# Mutating a nanobody against the probable cyclase otaY

Target, otaY from Aspergillus niger: MDLKSRAETFLTTIVNRRETASIEHYLHPDAQFKHNDLPSMSTAELLAFWPQVLDESPDFRVQILATIAEGLRVWVYSRVEGRLGKGVMDDVHMLEFDGNGLLIRSRGIQREVVEEMEK

Starting nanobody: QVQLVESGGGLVQAGGSLRLSCAASGFTSKNSAEAWFRRAPGKEREFVAYISHNDASIEYTDSVKGRFTISRDHAKNTVSLQMNSLRPEDTAVYYCAKTLWGFFFGSDYWGQGTRVTVSA

Folding the sequences together gives this model.
């Protein structure tokens, strides 16, 4: 199983292709999704929440920049546009899959892309 | 322009109560999770309380359980933190945070903070 391709396809499917109905096929029902320092979100919360994110963000897009995998863990570095009140963002998603290719844990961190400062 | 503004901080004696509020403006979405964090002098910012976008999941850090209550008023687009049985160790600047959840691409917003001082 090529988890690099699976992770990249998952992220581009839910954002660029806006296919909310297929999200469930990637997710373990007991998965835990963490964003920065907030408590984890469950699969059920994510499935309820994601369609509304897309509806509110018509220009939301992701570009995969790099992906590294080791065993069942995949780290995806991506560039993101079209989020409310934010400029271009760089994101890192640290994904963990089970032996059946379902996402069981993730953590995302992000920052706004800024111009290089003068010295 | 999105903005979060905390209010309700102040000086209170130990055992007392304060109610913090966080008013959100400039957001076109009401679908967000919200949290309170605090930073005591000389310490890193720490998690205090969380409420999920649909109010179904509420979490507290252990040191405030049973004393603090987070709540949301959807009509006013505000989140509050009721702080009872305050202790000197609760002294900090309290920040509200709002995250517009994208499962993997969340966007976090922070207020400027409100100071809480609990005297012995």
């Amino acid at each position: 199983m090529d988890l690099k391709s699976r992770a990249e396809t998952f992220l581009t499917t839910i954002v660029n292709r806006r296919e909310t109905a297929s999200i469930e096929h990637y997710l373990h029902p007991d998965a835990q999704f963490k964003h920065n320092d907030l408590p984890s979100m469950s699969t059920a919360e994510l499935l309820a929440f994601w369609p509304q994110v897309l509806d509110e963000s018509p220009d939301f897009r992701v570009q995969i920049l790099a992906t590294i995998a080791e065993g069942l863990r995949v780290w995806v570095y991506s560039r993101v546009e079209g989020r409310l009140g934010k400029g271009v963002m760089d994101d890192v998603h640290m994904l963990e899959f089970d032996g059946n290719g379902l996402l069981i844990r993730s953590r995302g961190i992000q920052r706004e892309v800024v111009e290089e400062m003068e010295k | 322009q999105v903005q979060l503004v905390e209010s309700g901080g102040g000086l209170v004696q130990a055992g007392g109560s304060l109610r913090l509020s966080c008013a959100a403006s400039g957001f076109t979405s009401k679908n967000s999770a919200e949290a309170w964090f605090r930073r005591a002098p000389g310490k890193e910012r720490e998690f205090v309380a969380y409420i999920s976008h649909n109010d179904a999941s509420i979490e507290y850090t252990d040191s405030v359980k049973g004393r603090f209550t987070i709540s949301r008023d959807h009509a006013k687009n505000t989140v509050s933190l009721q702080m009872n049985s305050l202790r000197p160790e609760d002294t900090a600047v309290y920040y509200c945070a709002k995250t517009l959840w994208g499962f993997f691409f969340g966007s976090d917003y922070w207020g400027q903070g409100t100071r809480v001082t609990v005297s012995a």

The site combined hydrophobic helix residues (F10, L11, F49), strand residues (F33, H35, H93) and loops around P39 and R83. The nanobody met it mainly through CDR3. Numbering is sequential along each chain rather than by an antibody scheme, and all mutations were in the binder.

Nothing here was measured: both the structures and the effect of each mutation came from a model's predictions.

## Candidate 1: K30S, H53A, W101Y

K30 in CDR1 had no steady partner, H53 in CDR2 rested on target E45 and F49, and W101 in CDR3 lay against target H35 and M41. The model rated binding about as likely as before, so the starting design remained the current lead. A53 kept only F49, S30 stayed free, and Y101 moved to target V53, S57, F60, R83 and L84.

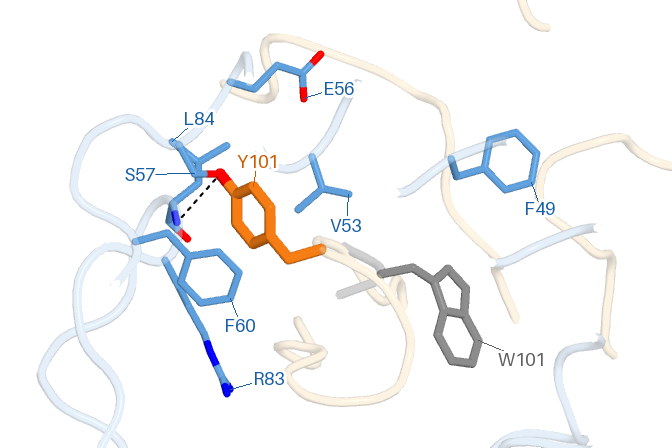
W101Y near target V53, F60 and R83, with the old side chain gray, the new one orange and target residues blue. Only one of the repeated predictions is pictured each time, with dashes for its possible hydrogen bonds; the description keeps to bonds found in a majority of the models.

## Candidate 2: H53W

The histidine against target E45 and F49 became tryptophan. This candidate was slightly more likely to bind, by the model, and became the current lead. W53 covered target A48 and F49, so its larger ring may have suited that nonpolar patch of helix.

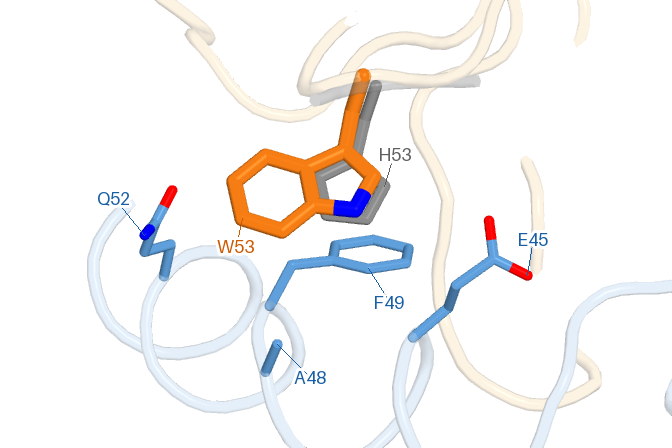
H53W beside target E45, A48, F49 and Q52.

## Candidate 3: W53V, D108T, Y109F

W53 lay on target A48 and F49. In CDR3, D108 hydrogen-bonded to target H35 and N36, and Y109 to the backbone of target L84 and G85. Predicted binding became less likely, and the mutations were dropped. No reliable pose emerged. Losing the carboxylate and the tyrosine hydroxyl could have broken those bonds, but no single mutation could be blamed.

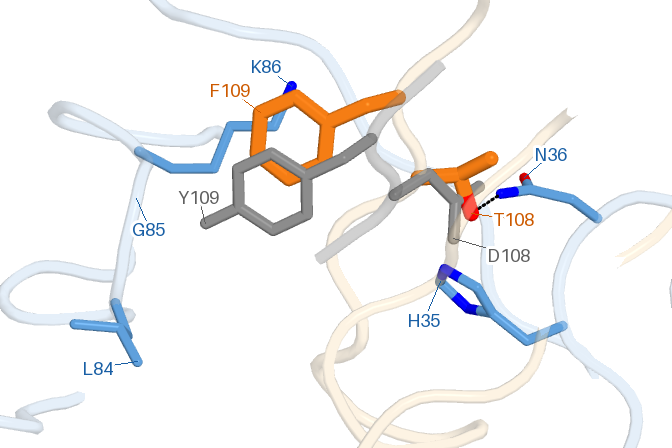
D108T and Y109F with target H35, N36, L84, G85 and K86.

## Candidate 4: Y50N

Y50 in CDR2 sat against target P39. With asparagine there, the model judged the nanobody less likely to bind, so tyrosine stayed. The complex could not be placed confidently. Aromatic rings stack well on proline, and a small amide probably could not replace that surface.

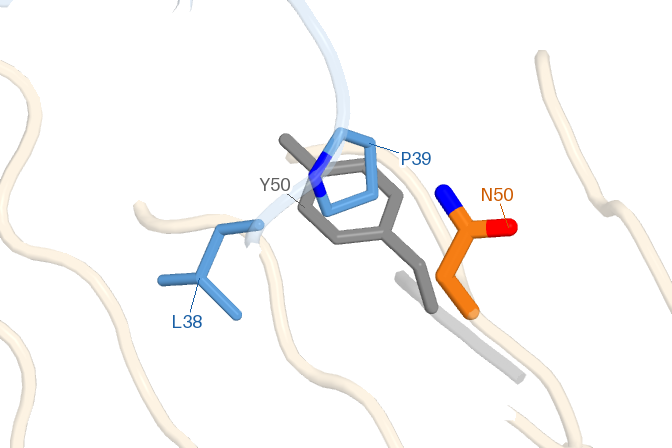
Y50N next to target L38 and P39.

## Candidate 5: N31F

N31 in CDR1 touched target F49 and Q52. The modelled chance of binding hardly moved, and the current lead stood. F31 kept both partners and added target E56, to no evident benefit.

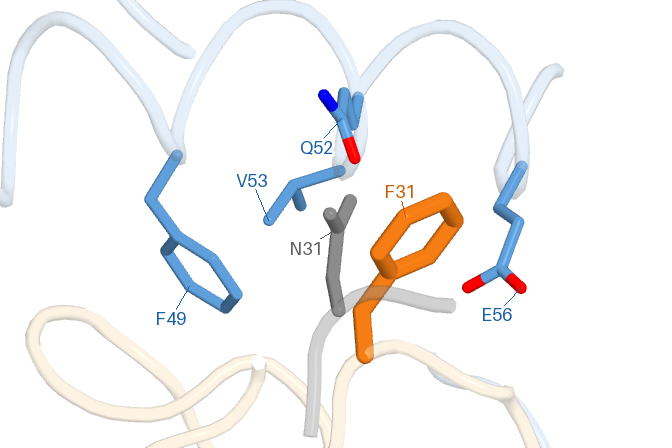
N31F with target F49, Q52, V53 and E56.

## Candidate 6: F105Q

F105 in CDR3 was surrounded by target residues including L11, V15, W50, F60, V62 and V80. The candidate came out less likely to bind in the model and was discarded. Its pose was uncertain, but a polar amide would plausibly fit poorly in such a greasy pocket.

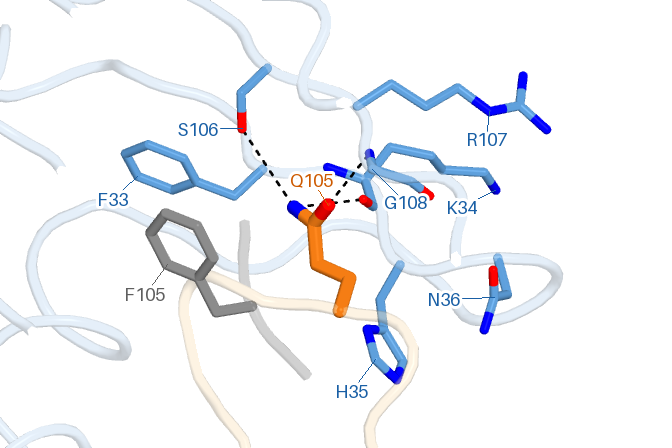
F105Q, with the old binder laid onto the new pose, near target F33, H35, N36 and S106.

## Candidate 7: N31D, F103G, F104L

N31 contacted target F49 and Q52. In CDR3, F103 met target F33, L46 and W50, while F104 reached target F10, H93 and L95, among others. By the model, binding was about equally likely, and none of these was kept. D31 and G103 only grazed the target. L104 contacted target F10, F33 and L46, and framework R45 gained a salt bridge to target D37, so gains may have offset losses.

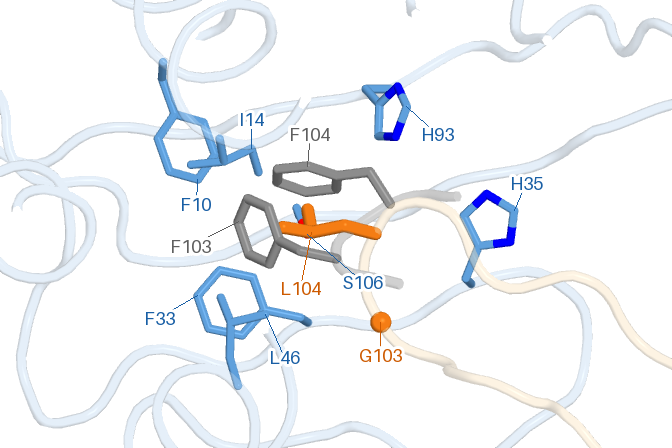
F104L and F103G among target F10, F33, H35, L46 and H93.

## Candidate 8: G106L

G106 in CDR3 made a backbone hydrogen bond to target Q110. Leucine made binding less likely in the prediction, so glycine was retained. There was no dependable pose to explain this, although crowding or an altered loop shape was possible.

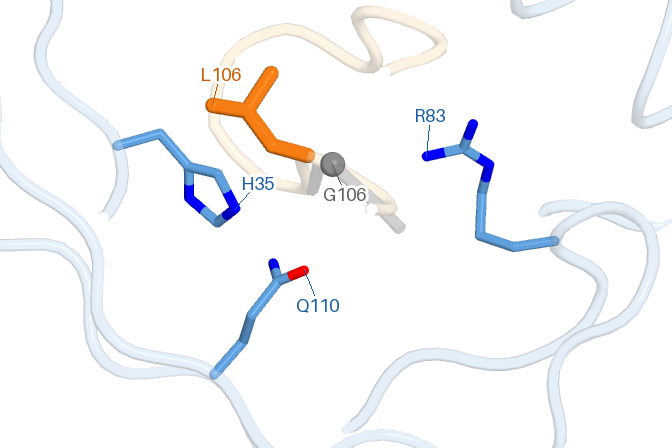
G106L with target H35, R83 and Q110.

## Candidate 9: S57K

Binder S57 in CDR2 only brushed target E45. The model found the lysine version more likely to bind, making it the current lead. K57 formed a salt bridge with E45 and a hydrogen bond to the backbone of target S40. Its length and positive charge probably engaged an acid that serine could scarcely reach.

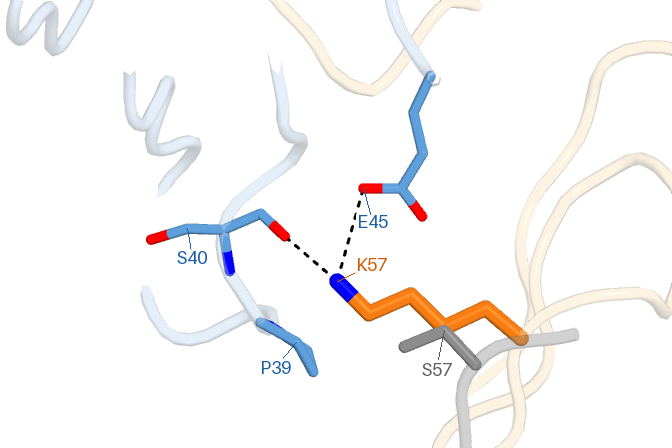
S57K near target P39, S40 and E45.

## Candidate 10: F105W

F105 occupied the pocket lined by target L11, V15, F60 and V80. Tryptophan left the predicted likelihood of binding essentially unchanged and was not adopted. It stayed in the pocket and hydrogen-bonded to target D91, suggesting room for a larger aromatic ring but little reward.

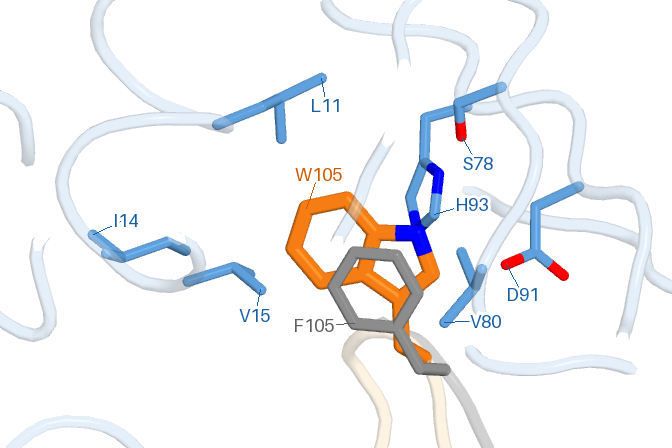
F105W among target L11, I14, V15, V80, D91 and H93.

## Candidate 11: W101Y, G102I, F104L

In the current lead, W101 lay by target V53, F60 and R83, and G102 bonded through its backbone to target H35. F104 touched a cluster including target F10, F33 and H93. Together, these CDR3 mutations made the nanobody more likely to bind, by the model, and all were carried forward.

Y101 hydrogen-bonded to target S57 and the L84 backbone, while I102 added nonpolar contact with target M41 and F49. L104 fitted against target H93, L95 and S106. W101Y and F104L had each appeared in neutral combinations, but no variant isolated G102I, so the credit belonged to the set.

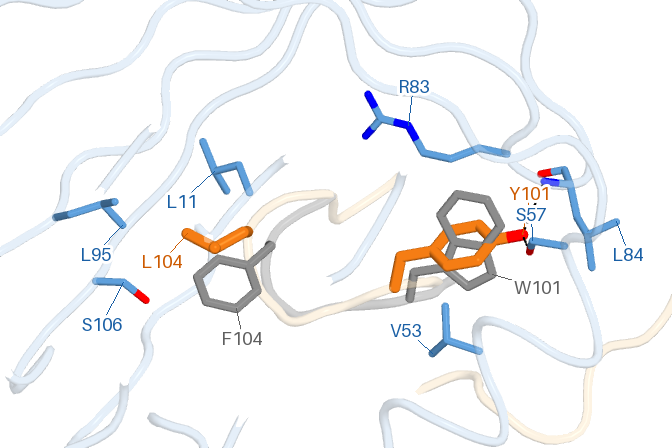
F104L and W101Y with target V53, S57, R83, L84, L95 and S106.

## Candidate 12: F27V

F27 in CDR1 leaned on target L84 and G85. Modelled binding was less likely with valine, and the current lead held. V27 hardly reached L84, perhaps being too short to support that loop. The salt bridge from binder K57 to target E45 also disappeared.

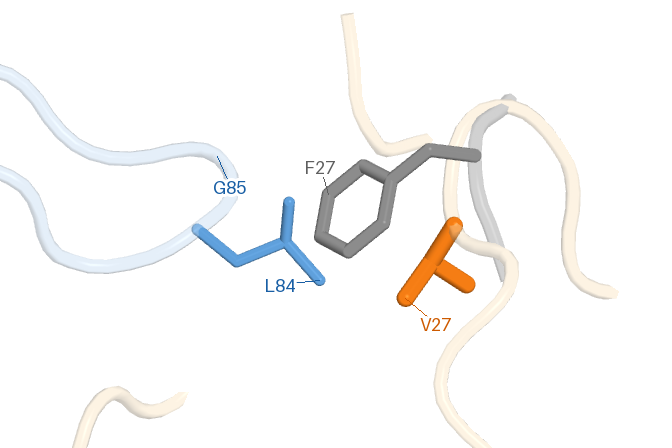
F27V beside target L84 and G85.

## Candidate 13: I102Y

I102 in CDR3 contacted target M41 and F49. The model saw no real difference in the likelihood of binding, so isoleucine stayed. Y102 additionally reached target H35, L38 and the P39 backbone, but binder L104 lost its backbone bond to target H93, possibly cancelling the gain.

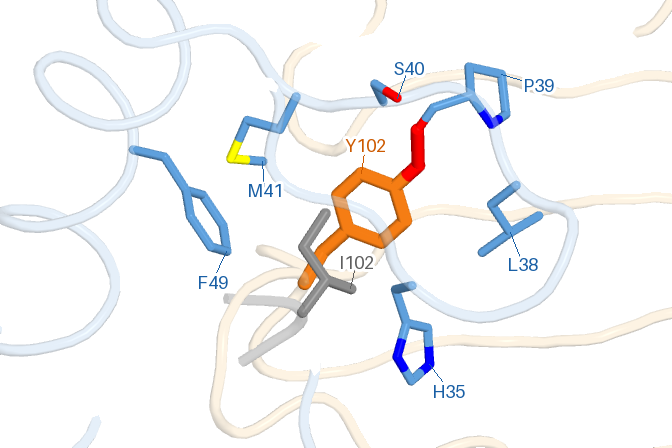
I102Y with target H35, L38, P39, M41 and F49.

## Candidate 14: W53A

W53 in CDR2 still covered target A48 and F49. Trimming it to alanine gave a candidate the model considered more likely to bind, and this became the current lead. A53 kept F49, binder N31 gained a hydrogen bond to target Q52, and binder F103 reached target L27.

Tryptophan had earlier edged out histidine, so size alone did not explain this. A small residue may have let the nanobody settle differently once K57 and the new CDR3 were present.

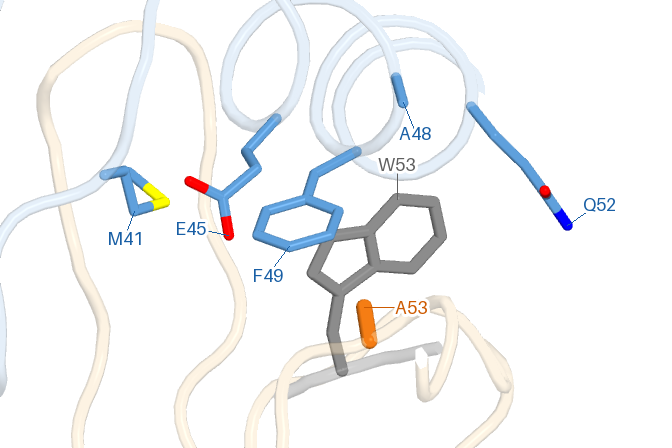
W53A near target E45, A48, F49 and Q52.

## Candidate 15: F27L, Y101V, G106Y

F27 in CDR1 now only skimmed target L84. In CDR3, Y101 lay on target H35, M41 and F49, and the G106 backbone bonded to target R83 and Q110. Binding was predicted to be about as likely as before, and the current lead was kept.

L27 and V101 made only glancing contact. Y106 preserved the backbone bonds and covered target H35, M41 and L46, perhaps standing in for Y101. Glycine at 106 was therefore not essential in this combination.

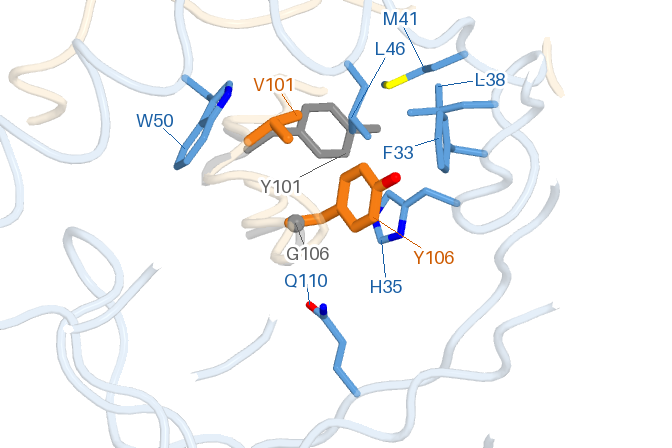
G106Y and Y101V among target H35, M41, L46, W50 and Q110.

## The best design and what the target favored

Candidate 14 was the best overall: QVQLVESGGGLVQAGGSLRLSCAASGFTSKNSAEAWFRRAPGKEREFVAYISANDAKIEYTDSVKGRFTISRDHAKNTVSLQMNSLRPEDTAVYYCAKTLYIFLFGSDYWGQGTRVTVSA

It carried H53A, S57K, W101Y, G102I and F104L, and by the model it was far more likely to bind than the starting nanobody.

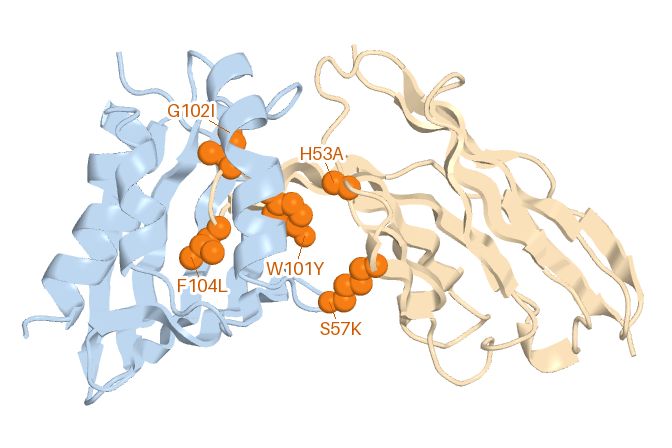
The final complex, with the target pale blue, the binder pale orange and side chains that differ from the start as orange spheres.

The predictions favored a hydrophobic CDR3 stretch at binder positions 102 to 105. In the final complex, I102 met target W50, V53 and F60, F103 met target F10, L11 and L27, and L104 met target F33 and H93. Position 105 accepted either phenylalanine or tryptophan. Y101 and I102 changed partners between predictions, so their exact placement was less certain.

Around that core, the model favored lysine at binder 57 for target E45, tyrosine at 50 for target P39, phenylalanine at 27 near target L84 and, in the final background, alanine at 53. Binder D108 and Y109 supplied hydrogen bonds to target H35, N36 and L84, and looked worth preserving.

The predictions argued against amide side chains at 50 or 105, valine at 27 and leucine at 106. Extra aromatic bulk at 31, 102 or 105 added contacts without making predicted binding more likely.